Tuning a nanobody against a Hymenobacter KTSC domain protein

Our target is a KTSC domain-containing protein from Hymenobacter, possibly just one domain of it. The site is a tyrosine-rich stretch of beta strands, bordered by loops and a helix bearing a tryptophan. Everything here is computational: both structures and outcomes come from prediction, with no assay behind them.

Here is the target: MPYSLQTFQSIPFEQQVTVVWNEGKYIATRYEEEDTVGLYHMDGGFFVELYYDSYQNKMVERTNSFSDPEGLEDYTPYVKLNDLM

And here is the starting nanobody: EVQLVESGGGLVQAGGSLRLSCAASGSISEDNLMRWYRQAPGKQRELVASITPGGRTYYVDSVKGRFTISRDNAENTLYLQMNSLKPEDTAVYYCWDLDPPNRFTEYWGQGTQVTVSS

Predicted structure:
């Protein structure tokens, strides 16, 4: 069964990353100062950002998950919102 | 997969110039962050320069004003123009590529030697 947003947010960080790798569809990347941020659309109808530190730790360091379209603002030139909802 | 092959290294006198190239083969994403690293004998590999898909660049202080990173997405090629070379620039130079669609997989080239004689 696909994760709901609420269930996804309740599991530990390391499991969140594994779930994104297994169930997420990559959409786009944005570059924030020292982080590379990947946006994924999850089977349960929500989005997850994975924040990757390419400088020091060389790993995903945090996630941000949401269903509100406002979270897609930084990606609008590259993403059709209707295709994701 | 991405395969990275560097070229353009060699022996040059101090004050000289070299242009390094890194040819990328296989499937490459336009979303990839690309960099040059270098490793001098007995030292850790260090970042030299970085370029985003949109063309935003970063340089370590020791090479600012002397080195220029650029990319040609149509040719799948990364460049490093190195001017005013110093003996301290002697190192193996490595091309690096980050592939966010492929779980942030990092790819490295084999390296090309740059030797700057005094």
């Amino acid at each position: 069964m696909p994760y709901s947003l609420q269930t996804f947010q309740s599991i530990p960080f390391e499991q969140q990353v594994t779930v994104v790798w297994n169930e997420g569809k990559y959409i786009a990347t944005r570059y924030e100062e020292e982080d590379t941020v990947g946006l994924y659309h999850m089977d349960g109808g929500f989005f997850v950002e994975l924040y990757y530190d390419s400088y020091q730790n060389k790993m995903v360091e945090r996630t941000n998950s949401f269903s509100d379209p406002e979270g897609l603002e930084d990606y609008t030139p590259y993403v059709k919102l209707n295709d994701l909802m | 997969e991405v395969q990275l092959v560097e070229s353009g290294g060699g022996l040059v006198q101090a004050g000289g110039s070299l242009r390094l190239s890194c040819a990328a083969s296989g499937s490459i994403s336009e979303d990839n962050l690309m960099r040059w690293y270098r490793q001098a004998p007995g030292k850790q590999r260090e970042l030299v320069a970085s370029i985003t898909p949109g063309g935003r660049t970063y340089y370590v202080d020791s090479v600012k004003g002397r080195f220029t990173i650029s990319r040609d997405n149509a040719e799948n090629t990364l460049y490093l123009q190195m001017n005013s070379l110093k003996p301290e620039d002697t190192a193996v130079y490595y091309c690096w590529d980050l592939d966010p669609p492929n779980r942030f997989t990092e790819y490295w080239g084999q390296g090309t030697q740059v030797t700057v004689s005094s």

Numbering runs sequentially along each chain, without an antibody scheme. The residues we swap are always the nanobody's, and the residues they touch are the target's. Each step is compared with the reference, our best design so far.

We begin with phenylalanine in place of Leu33 and proline in place of Arg35. Leu33, in CDR1, rests against the target's Tyr31 and hydrogen-bonds to it through the backbone, while Arg35 bonds to Ser54 and lies against Tyr55. We expect a much weaker binder. No reliable pose emerges, though proline plainly cannot supply arginine's hydrogen bonds.

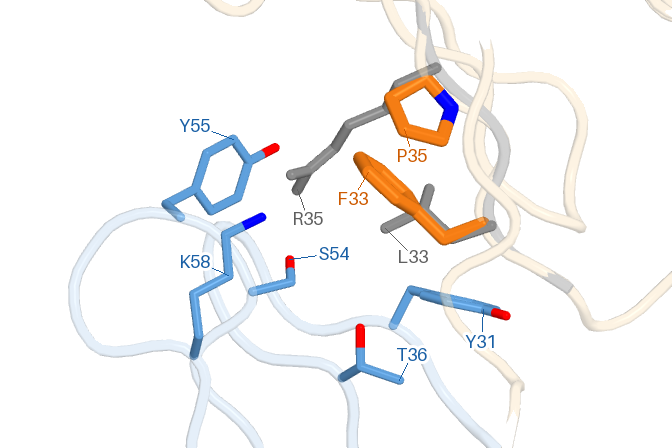
Phe33 and Pro35 overlaid on the reference pose near the target's Tyr31, Ser54 and Tyr55, with old side chains gray, new ones orange and target residues blue. Dashes in these pictures mark polar contacts in a single prediction; the text follows the consensus of the predictions, so the two can differ.

Now take glutamate in place of Asp31, arginine in place of Asn32 and proline in place of Leu33. Asp31 bonds to the target's Tyr26 and Tyr31, Asn32 grazes Tyr31, and Leu33 leans on it. This is expected to be a weaker binder. Its placement is uncertain, but proline lacks an amide hydrogen and may disturb the backbone bonding.

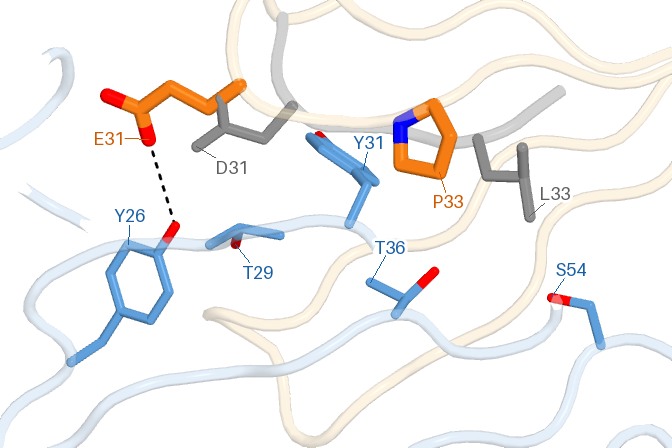
Glu31 and Pro33 with the target's Tyr26 and Tyr31.

Next come glycine in place of Leu33 and lysines in place of Arg103 and Phe104. Leu33 contacts Tyr31; in CDR3, Arg103 holds Trp21, and Phe104 nestles among Trp21, Thr36, Leu50, Tyr52 and Val60. The prediction is a far weaker binder, with no dependable pose. A charge probably suits that greasy patch poorly.

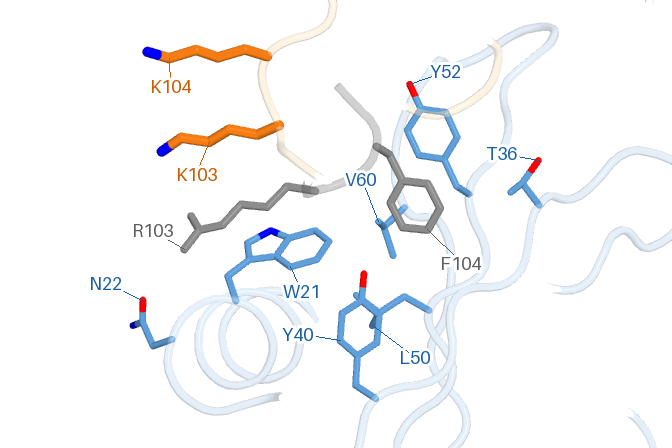
Lys103 and Lys104 overlaid on the reference pose near the target's Trp21, Leu50, Tyr52 and Val60.

Consider phenylalanine in place of Thr52, which meets Tyr31 from CDR2, and glycine in place of Pro101, which rests on Tyr26. We expect a stronger binder, and this becomes the reference. Phe52 keeps the Tyr31 contact, while Gly101 only brushes Tyr26 and the nanobody's Pro100 moves onto it. Asp31's bond to Tyr26, Arg103's bond to Trp21 and Phe104's contact with Thr36 drop out. Ring-to-ring packing or a more flexible loop could outweigh those losses, but we cannot separate the swaps.

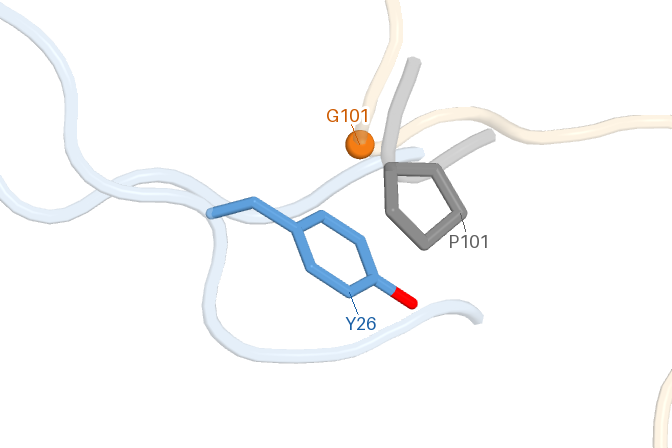
Glycine in place of Pro101, beside the target's Tyr26.

We try glycine in place of Leu33, against Tyr31, and leucine in place of Phe104, against Leu50, Tyr52 and Val60. A much weaker binder is expected. The model cannot place it with confidence; both side chains shrink, perhaps leaving gaps.

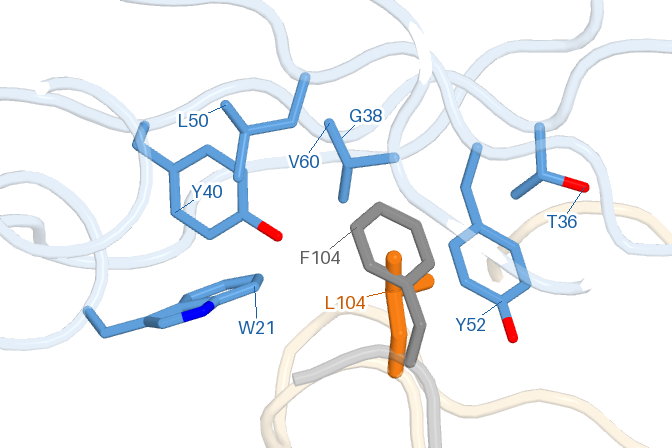
Leu104 overlaid on the reference pose near the target's Leu50, Tyr52 and Val60.

Then we put phenylalanine in place of Pro100 and methionine in place of Gly101. Pro100 sits on Tyr26 and Thr29, its backbone bonding to Tyr40, and Gly101 skims Tyr26. The result is expected to be a far weaker binder. The pose is unresolved, and the added bulk may not fit this turn.

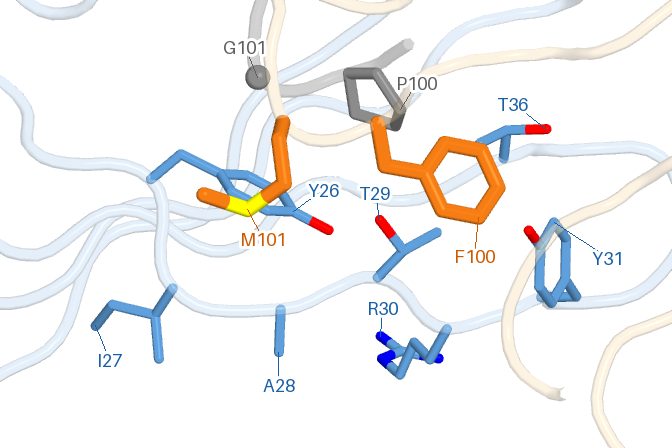
Phe100 and Met101 overlaid on the reference pose near the target's Tyr26 and Thr29.

This step has phenylalanine in place of Pro53, glutamate in place of Gly101 and tyrosine in place of Phe104. The old residues meet Tyr31, the edge of Tyr26 and the Leu50 patch, respectively. We predict a much weaker binder, without a trustworthy pose. Burying tyrosine's hydroxyl could be costly, though either other swap might be responsible.

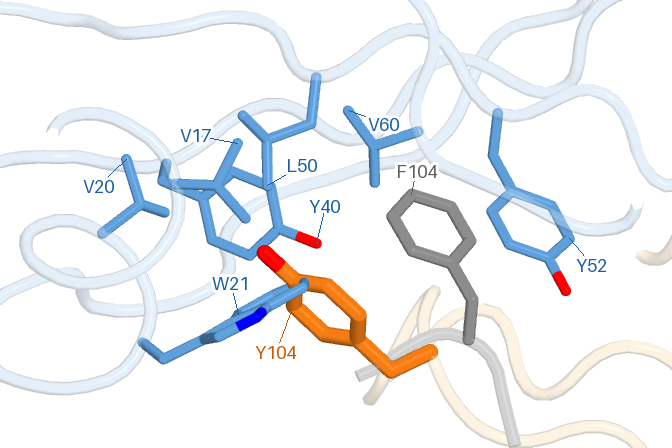
Tyr104 overlaid on the reference pose near the target's Leu50, Tyr52 and Val60.

What about tyrosine in place of Asn32, which grazes Tyr31, and isoleucine in place of Arg103, which lies against Trp21? The expectation is a far weaker binder. No firm pose results, but isoleucine would give up any attraction between a positive charge and the tryptophan ring.

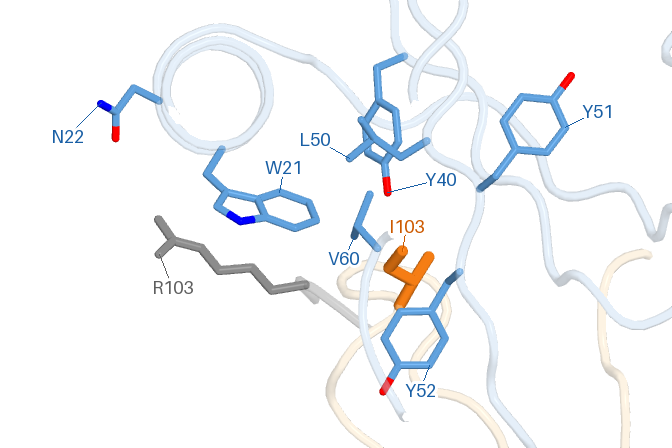
Ile103 overlaid on the reference pose near the target's Trp21.

Now we have tyrosine in place of Leu33, isoleucine in place of Leu98 and leucine in place of Phe104. Leu33 meets Tyr31, Leu98 meets Thr36 and Tyr52, and Phe104 shares Tyr52. This is expected to be a much weaker binder, and it does not dock convincingly. Shape may matter here as much as greasiness.

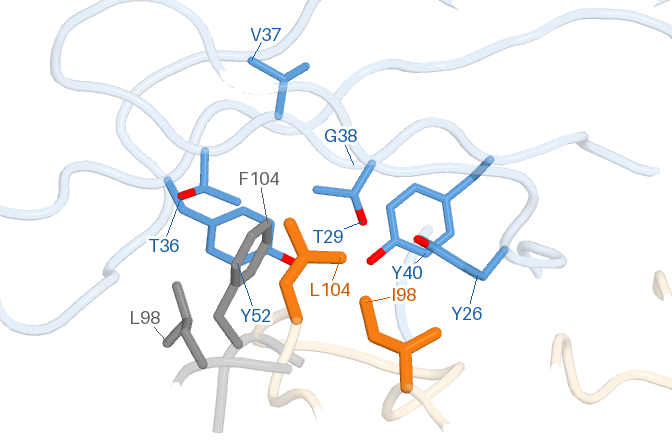
Ile98 and Leu104 with the target's Thr36 and Tyr52.

Take valine in place of Pro100, on Tyr26 and Thr29, and lysine in place of Arg103, on Trp21. A far weaker binder is predicted, with no secure pose. Size and charge change little, so proline's rigidity or arginine's flat tip may be what is missing.

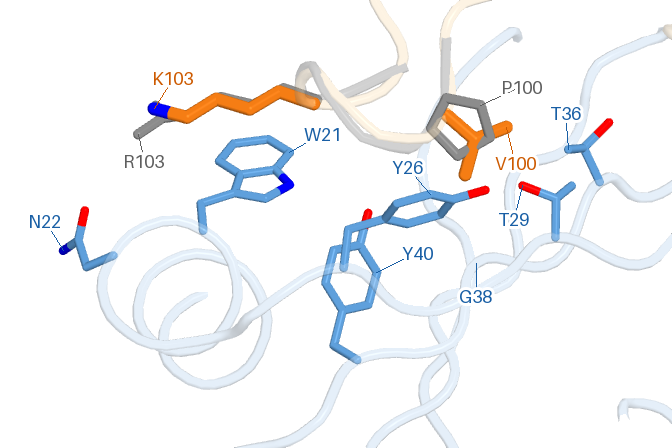
Val100 and Lys103 with the target's Trp21, Tyr26 and Thr29.

Next is leucine in place of Glu30, which has no lasting contact, and isoleucine in place of Pro53, which touches Tyr31. We expect a weaker binder. Leu30 stays clear of the target, and Ile53 keeps Tyr31 and adds Tyr78, so the contacts do not explain the decline.

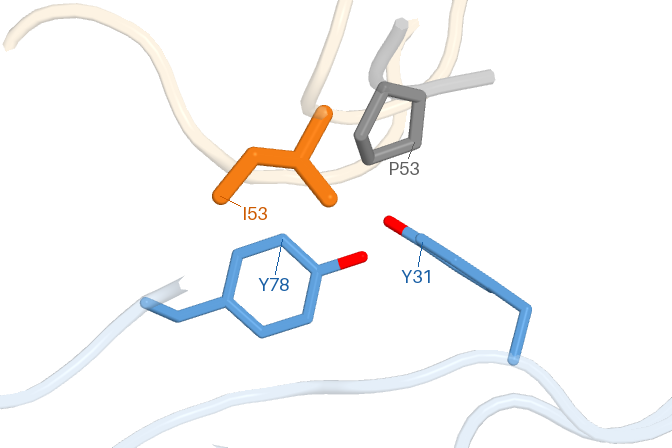
Isoleucine in place of Pro53, with the target's Tyr31 and Tyr78.

We put threonine back in place of Phe52, against Tyr31, and glutamine in place of Leu98, against Thr36 and Tyr52. The variant is expected to be a much weaker binder, and its pose is unreliable. The starting design docks with Thr52, so suspicion falls on a polar amide at a hydrophobic contact.

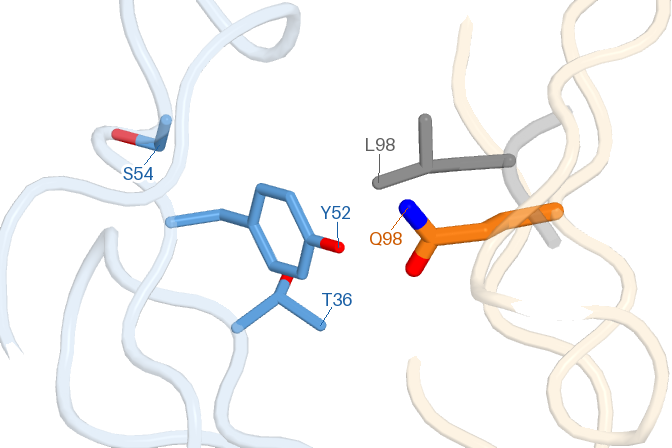
Glutamine in place of Leu98, with the target's Thr36 and Tyr52.

Here valine goes in place of Leu33, beside Tyr31, and proline returns in place of Gly101, near Tyr26. We predict a far weaker binder, lacking a clear pose. Since the starting design accommodates Pro101, the likelier cause is valine, which is short and branches next to the backbone.

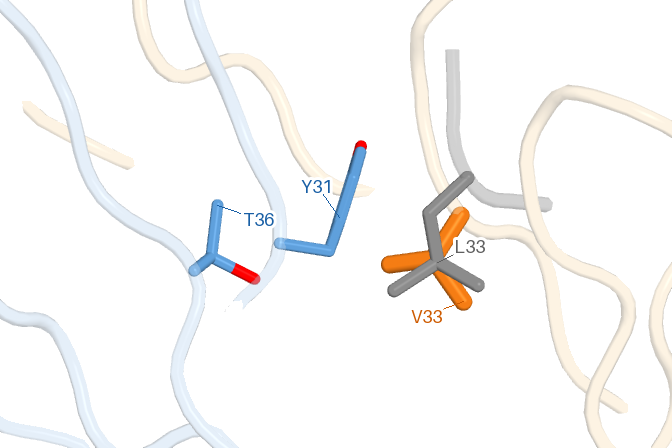
Valine in place of Leu33, with the target's Tyr31 and Thr36.

Now try isoleucine in place of Leu33, asparagine in place of Tyr58 and alanine in place of Gly101. Leu33 holds Tyr31, the nanobody's Tyr58 makes no regular contact, and Gly101 skims Tyr26. A weaker binder is expected. Ala101 settles onto Tyr26 and Asn58 stays uninvolved, but Ile33 merely brushes Thr36. Losing the packing and backbone bond with Tyr31 is a plausible cause.

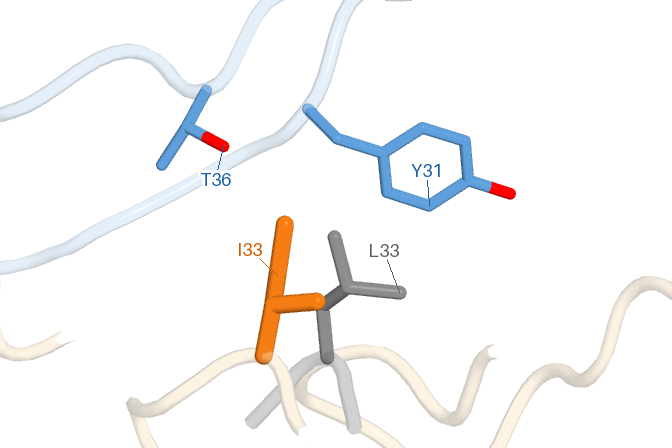
Isoleucine in place of Leu33, with the target's Tyr31 and Thr36.

Consider aspartate in place of Glu30, valine in place of Asp31 and glutamate in place of Leu33. In the reference, only Leu33 of these has a steady partner, Tyr31. This is expected to be a much stronger binder, and it becomes the reference. Asp30 stays off the target, and Val31 lightly touches Thr29, Tyr31 and Tyr78. Glu33 preserves both contacts with Tyr31 and adds a hydrogen bond to Tyr55. Its stem probably packs as leucine does while its tip finds a partner, though the credit belongs to all three swaps together.

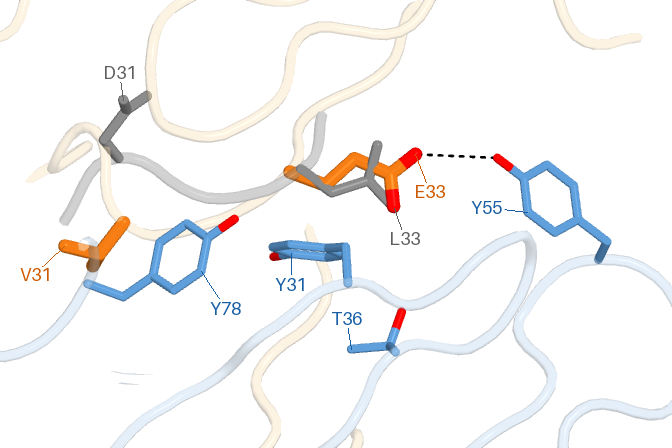
Val31 and Glu33 with the target's Tyr31, Tyr55 and Tyr78.

Then come leucines in place of Phe52 and Phe104, and tyrosine in place of Glu106. Phe52 rests on Tyr31, Phe104 again spans the patch from Trp21 to Val60, and Glu106 forms a salt bridge with Lys58. We expect a far weaker binder. No convincing pose appears, perhaps because both phenyl rings and the charge pair are gone.

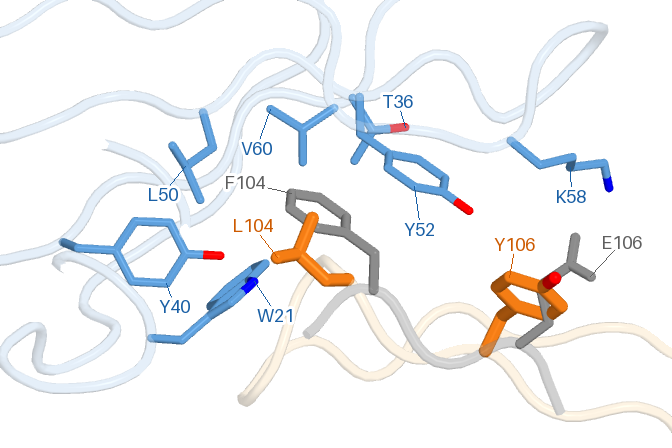
Leu104 and Tyr106 overlaid on the reference pose near the target's Trp21, Tyr52 and Lys58.

Our best design therefore carries Asp30, Val31, Glu33, Phe52 and Gly101. It has a confidently modelled interface and is expected to be a much stronger binder than the start.

Its sequence is: EVQLVESGGGLVQAGGSLRLSCAASGSISDVNEMRWYRQAPGKQRELVASIFPGGRTYYVDSVKGRFTISRDNAENTLYLQMNSLKPEDTAVYYCWDLDPGNRFTEYWGQGTQVTVSS

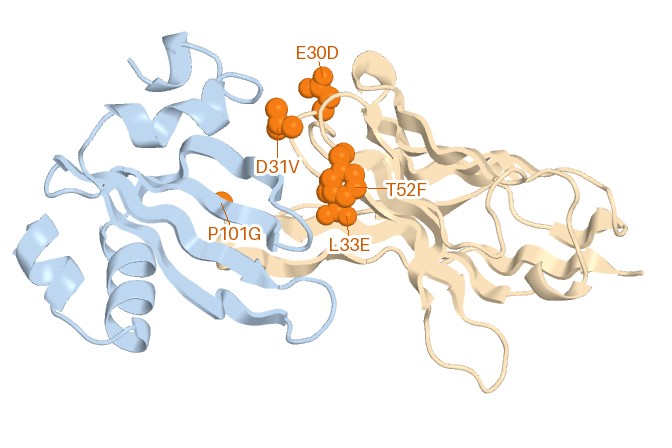
The whole final complex, with the target pale blue, the nanobody pale orange and side chains that differ from the start as orange spheres.

So what does this target want? Remembering that every swap came with others, the predictions favor hydrophobic, well-fitted side chains in CDR3: Phe104 in the patch of Trp21, Leu50, Tyr52 and Val60, Leu98 against Thr36 and Tyr52, and Pro100 on Tyr26 and Thr29, followed by a small, flexible Gly101. They favor surrounding the target's Tyr31 with Phe52, Pro53 and a glutamate at 33 that also reaches Tyr55. Around these, they favor keeping Arg35 on Ser54 and Tyr55, Arg103 on Trp21 and Glu106 opposite Lys58.

They lean against glycine, proline, aromatic or beta-branched residues at the nanobody's position 33, a polar side chain at 98, added bulk at 100 and 101, and replacing Arg103 or Phe104, even with a close chemical relative.